The target was a transporter from Thermodesulfobacteriota.

Target sequence: MNDGKVYKFVEFVGTSKVSWEDAAINAVNTASKKYSDLRVGEIIKQDLTIEAGKVSLFRVRINISYRFHL

Starting minibinder sequence: MSIEVTWSDGRVLVIPPREARRLAAEARRRGVDDPPARDARRPRITLLPDGGYLIIRPEPGRLTVRAHVPPSSERLALLIAAAVAERHEREQ

Structure prediction before any mutation:
Amino acid sequence: MNDGKVYKFVEFVGTSKVSWEDAAINAVNTASKKYSDLRVGEIIKQDLTIEAGKVSLFRVRINISYRFHL
Amino acid sequence: MSIEVTWSDGRVLVIPPREARRLAAEARRRGVDDPPARDARRPRITLLPDGGYLIIRPEPGRLTVRAHVPPSSERLALLIAAAVAERHEREQ
């Protein structure tokens, strides 16, 4: 199973007007523009903002792993 | 633990614990990768080679999975989910 692969982590806050799942996907898609070989995104924290008594923005703090290649 | 998979077309598959353990054994035999996470109890997104992904939420006694994968990758999605469920059980 473990074959000596090395992973690094990068943390993002994703946002979405739709859902926490969409917020996480937005973060992953953005991260993929800079980091290759993304593997797993761990959801650290989820919250939302409220404006005028209604949900305004879904937010997710996500720690994304990627394969490290020299 | 059981696994509940919801596919993008709305189908739902519930995998009881014994079947989940059999799938986990198959995942190990095939070398299905489960990269480490700091806390297995946290929800996660796992990316598949074909660009598909799983959103995995550990819950008491159950792993809830939303799978956005093509039909050809559905078996792989189940194997990944089972591997995650096995890890979650070991770390409790």

All structures and binding effects described here were inferred by computation, and none was observed experimentally.

## Mutant 1: I55F

I55F scored above the starting design and became the current lead. On the binder's fourth strand, Ile55 had rested against Glu21 of the target helix. Phe55 kept that contact and also reached target Ile25, while binder Ile45 exchanged its packing on target Ala24 for packing on Gly41. The broader ring probably covered more of the helix's nonpolar surface.

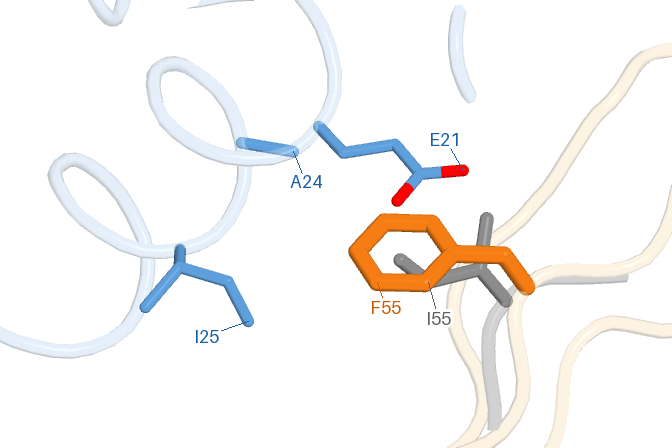
I55F beside target Glu21, Ala24 and Ile25, with the old side chain in gray, the new one in orange and target residues in blue. In every panel, a dashed line is a polar contact in that particular model; the description keeps to bonds found in a majority of the models.

## Mutant 2: I45F

Predicted affinity decreased with I45F, and the mutation was dropped. Ile45, on the binder's third strand, had packed against target Ile25, Val28 and Gly41 and shared a backbone hydrogen bond with Gly41. Phenylalanine retained all of this except the Ile25 contact, but binder Leu47 also lost touch with target Val28. A rigid ring may have been too bulky for the space between the target's helix and strand.

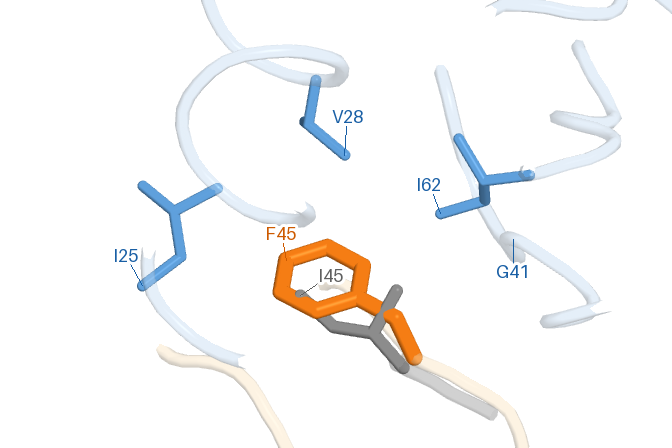
I45F with target Ile25, Val28, Gly41 and Ile62.

## Mutant 3: T46I

T46I scored level with the current lead and was not kept. Thr46, also on the third strand, had only grazed target Arg39 and Val40. Isoleucine packed on Val40, and binder Asp33 formed a salt bridge with target Arg39, but these additions brought no net predicted benefit.

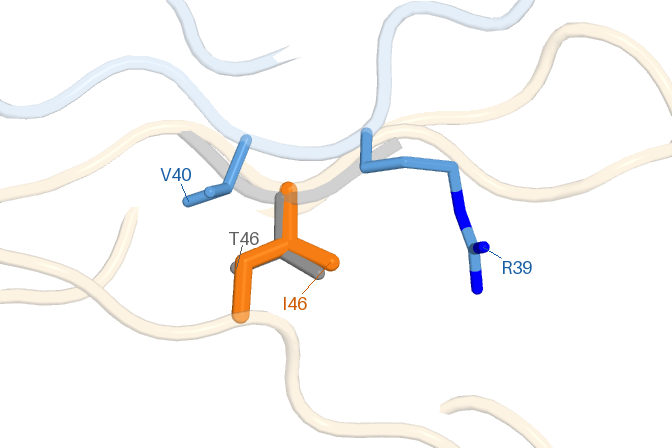
T46I next to target Arg39 and Val40.

## Mutant 4: L47Y

With L47Y, predicted affinity was essentially unchanged, so leucine stayed. Further along the third strand, Leu47 had packed against target Val28, Leu38 and Arg39. Tyrosine kept only the Val28 packing, while preserving the backbone pairing with Arg39 and adding another hydrogen bond to that residue. The polar gain may have offset the loss of nonpolar contact.

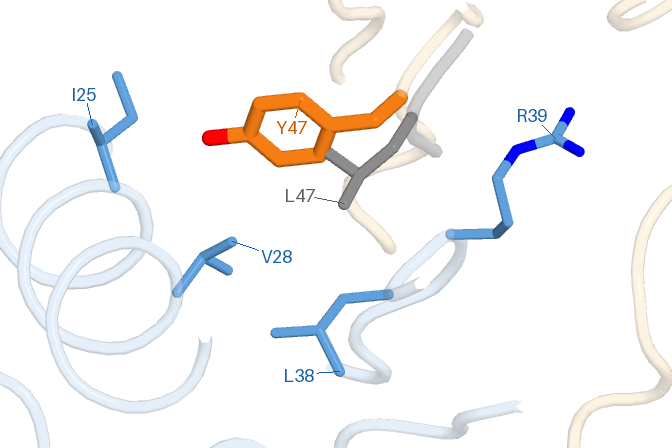
L47Y among target Ile25, Val28, Leu38 and Arg39.

## Mutant 5: I45S/F55Y

The double mutant I45S/F55Y scored far below the current lead and was discarded. Binder Ile45 and Phe55 had both packed on the target helix, sharing Ile25, but the mutant could not be placed reliably on the target, so its contacts were unknown. Each mutation brought a hydroxyl group to a largely nonpolar patch, and serine also removed much of a hydrophobic side chain. Either change, or both, could have been responsible.

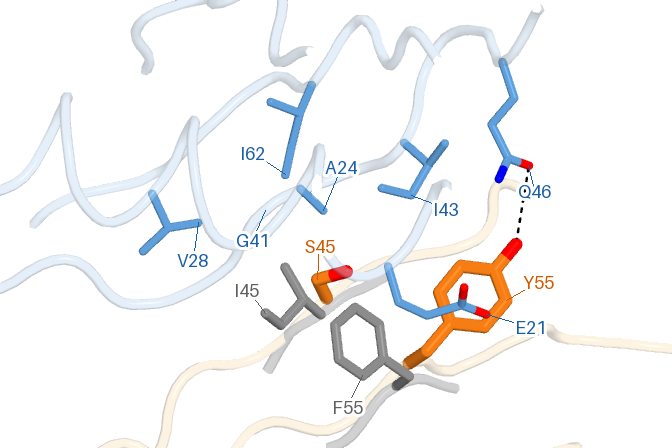
I45S/F55Y with target Glu21, Ala24, Val28, Gly41, Ile43, Gln46 and Ile62.

## Mutant 6: P36W/I45V

P36W/I45V left predicted affinity about where it had been, and neither mutation was carried forward. In the binder loop, Trp36 kept proline's contact with target Tyr7 and added Ser65, but neighboring Pro35 lost its packing on target Tyr7, Arg39 and Val40. Val45 held on to target Gly41, including the backbone hydrogen bond, but no longer reached Ile25 or Val28. A smaller aliphatic residue thus seemed tolerable at position 45, although the two mutations could have masked each other's effects.

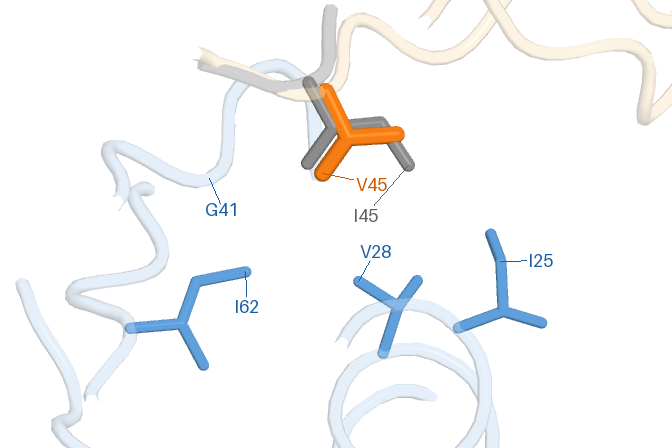
The I45V mutation of this pair, with target Ile25, Val28, Gly41 and Ile62.

## Mutant 7: D34P

D34P scored neither above nor below the current lead and was set aside. Neither aspartate nor proline made a lasting contact with the target from this binder loop position. Any stiffening of the backbone by proline apparently mattered little here.

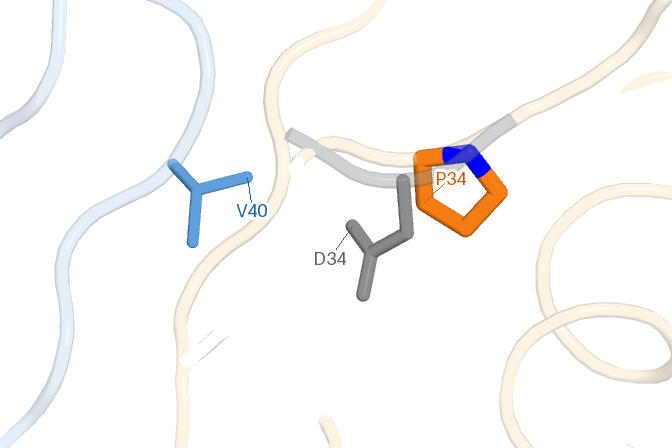
D34P near target Val40.

## Mutant 8: F55T

Predicted affinity decreased when F55T was introduced, and phenylalanine was retained. Thr55 still touched target Glu21 but fell short of Ile25, and binder Ile45 lost its packing on target Gly41. A new hydrogen bond from binder Tyr53 to target Glu21 did not make up the difference. Together with the earlier gain over isoleucine, this suggested that position 55 benefited from a nonpolar side chain large enough to span Glu21 and Ile25.

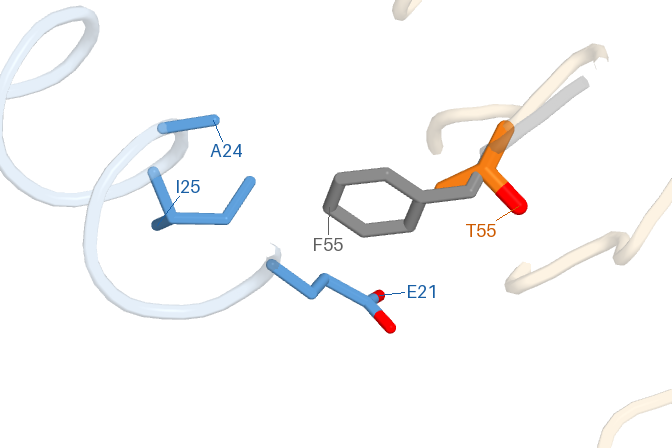
F55T against target Glu21, Ala24 and Ile25.

## Mutant 9: Y53W

Y53W scored below the current lead and went no further. Tyrosine and tryptophan both packed on target Ile25 from the binder's fourth strand, so the contacts did not explain the decrease. The larger ring system found no additional partner.

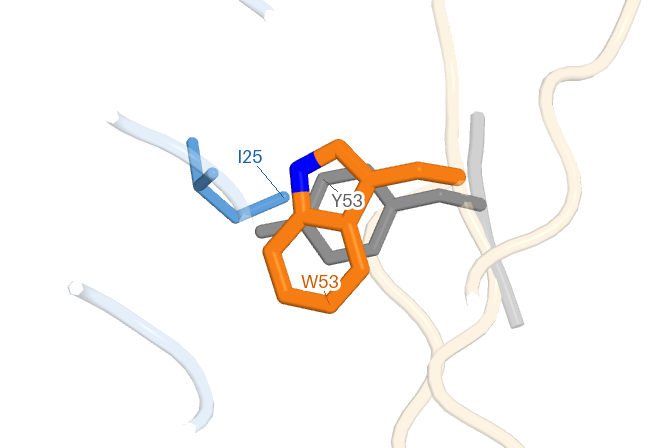
Y53W beside target Ile25.

## Mutant 10: P43T

P43T made no appreciable difference to predicted affinity, so proline remained. At the end of the binder loop, just before the third strand, both residues packed on target Ile43 and formed a backbone hydrogen bond with it. Binder His68 also gained a hydrogen bond to target Glu21. The tolerance was consistent with an interaction that relied more on the main chain than on the proline ring.

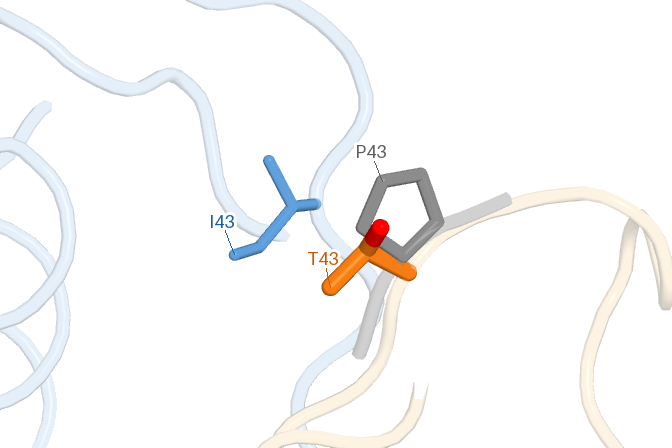
P43T next to target Ile43.

## Mutant 11: R42A/H88Y

Predicted affinity increased with R42A/H88Y, and this mutant became the current lead. Arg42, in the binder loop, had packed on target Glu42 and Ile44 and formed a salt bridge with Glu42. Alanine kept only the packing on Glu42, while binder Thr46 settled onto target Val40. Position 88, in the binder's second helix, had no persistent target contact as either histidine or tyrosine.

The contacts offered no clear reason for the gain, and neither mutation was tested alone. The salt bridge did appear dispensable, perhaps because exposed ion pairs compete with water and cost a long side chain its mobility.

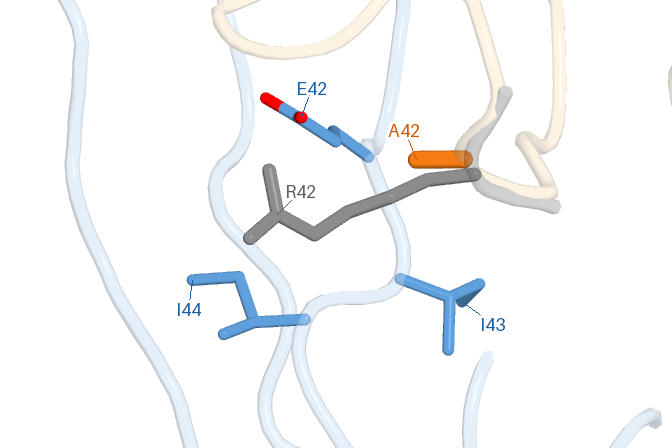
The R42A mutation of this pair, with target Glu42, Ile43 and Ile44.

## Mutant 12: R44K

The conservative mutation R44K scored below the current lead and was not adopted. Lysine packed on target Val40 from the third strand, as arginine had, but the surroundings changed. Binder Ile45 and Thr46 lost their packing on target Ile25 and Val40, respectively, and binder Asp39 came close to the similarly charged target Glu42. Arginine may have helped to hold the strand and loop in place in a way that positive charge alone could not.

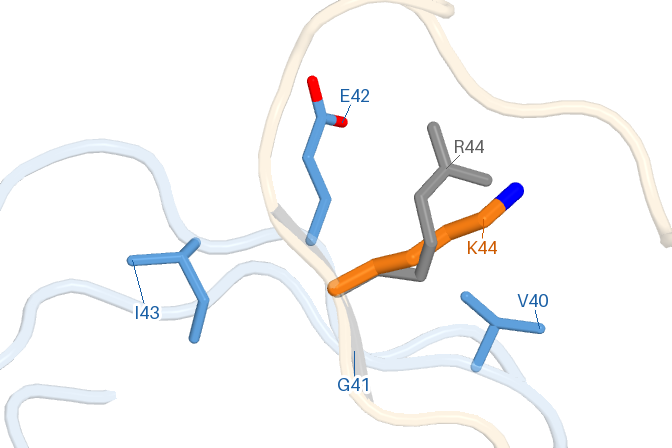
R44K alongside target Val40, Gly41, Glu42 and Ile43.

## Mutant 13: I45H

I45H brought a large decrease in predicted affinity and was abandoned. Where binder Ile45 had fitted against target Ile25, Val28 and Gly41, histidine left no dependable model of the complex. A polar ring was probably poorly suited to this nonpolar site. That reading agreed with the milder penalty for phenylalanine and with the two double mutants, in which valine accompanied little change and serine a steep fall.

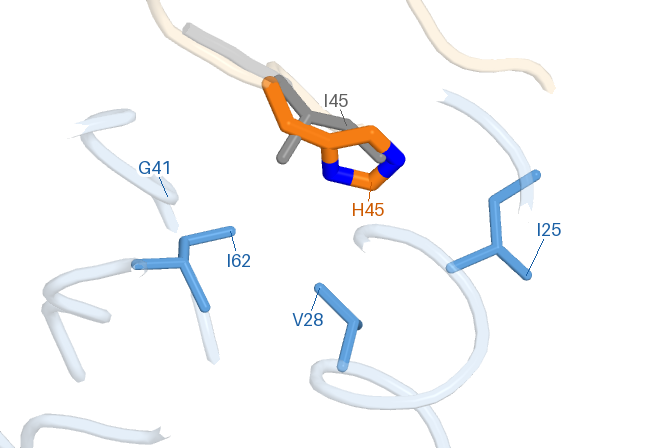
I45H with target Ile25, Val28, Gly41 and Ile62.

## Mutant 14: D39Y

D39Y scored above the current lead and replaced it. In the binder loop, Asp39 had contributed only a hydrogen bond to target Glu42, made through the backbone. Tyr39 preserved that bond and packed on target Glu42, Ile44 and Asn63. Binder Arg38 also gained packing on target Phe9, although Thr46 lost its hold on target Val40. The benefit plausibly came from laying an aromatic ring over the target's sheet while removing a negative charge near Glu42.

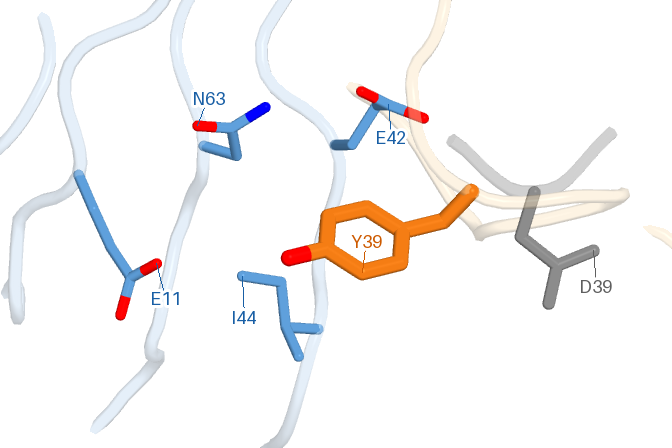
D39Y with target Glu11, Glu42, Ile44 and Asn63.

## Mutant 15: A40P

With A40P, predicted affinity increased, and the mutation joined the current lead. Neither residue made a stable target contact from this loop position, and binder Ala42 even lost its packing on target Glu42, so the contacts did not account for the gain. Proline restricts backbone rotation and may have favored the bound shape of the loop next to Tyr39.

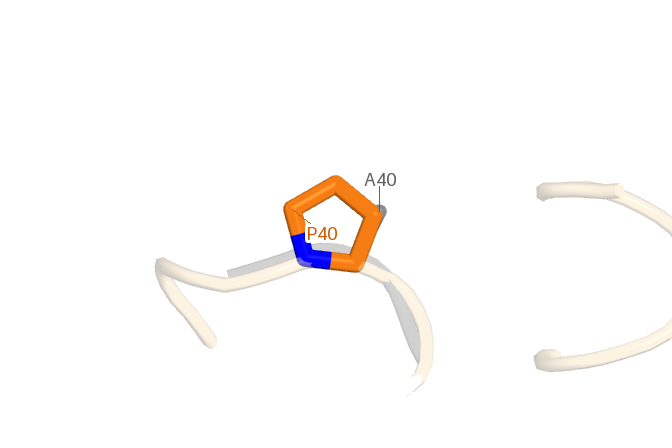
A40P, with no target residue close enough to be drawn.

## Mutant 16: T46V

T46V scored below the current lead, and threonine was kept. Binder Thr46 had only brushed target Arg39 and Val40, whereas valine packed on Val40. The added contact did not explain the decrease. As with isoleucine in an earlier lead, a more hydrophobic residue here gave no predicted advantage.

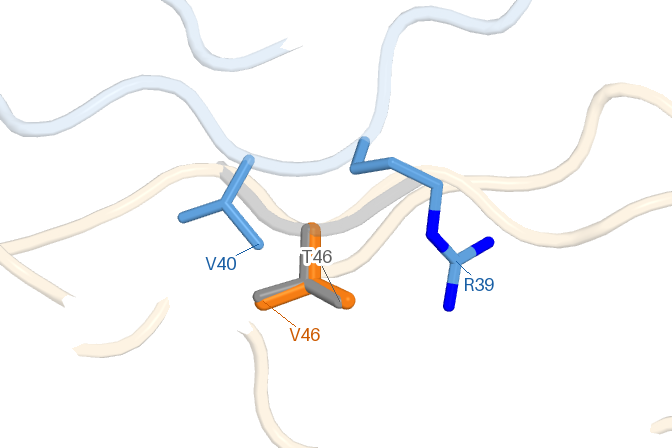
T46V beside target Arg39 and Val40.

## The resulting design

The best design overall was mutant 15, carrying D39Y/A40P/R42A/I55F/H88Y. It scored far above the starting design, and its interface was predicted with confidence.

Final sequence: MSIEVTWSDGRVLVIPPREARRLAAEARRRGVDDPPARYPRAPRITLLPDGGYLFIRPEPGRLTVRAHVPPSSERLALLIAAAVAERYEREQ

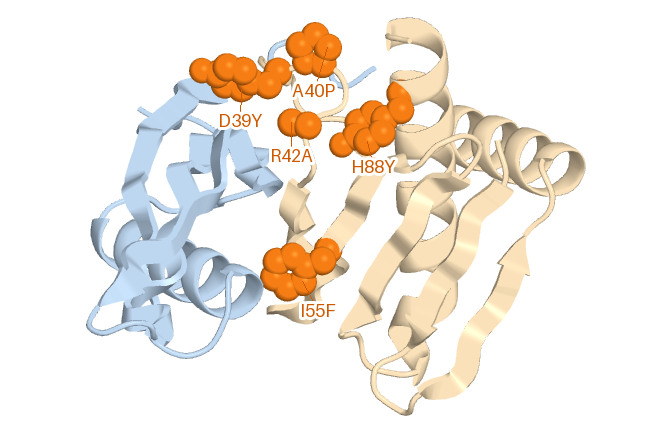
The final complex, with the target in pale blue, the binder in pale orange and side chains that differ from the start as orange spheres.

The predictions favored a binder that paired its backbone with the target's strand edge, through binder Pro43, Ile45 and Leu47 opposite target Ile43, Gly41 and Arg39. They favored an aliphatic side chain at binder position 45, near target Val28, and phenylalanine at 55, over target Glu21, Ala24 and Ile25. Binder Tyr53 added packing on target Ile25, and Arg44 on Val40, while position 47 accepted leucine or tyrosine.

In the binder loop, the preferred residues were tyrosine at 39, against target Glu42, Ile44 and Asn63, and proline at 40. Binder Pro35 and Pro36 rested on target Tyr7, and Arg38 on Phe9. Salt bridges linked binder Asp33 to target Lys5 and Arg39, and binder Arg66 to target Glu21, though none of these four loop residues or Arg66 was mutated alone.

The predictions argued most strongly against polar residues at binder position 45, and also against phenylalanine there, threonine at 55, tryptophan at 53, lysine at 44 and valine at 46.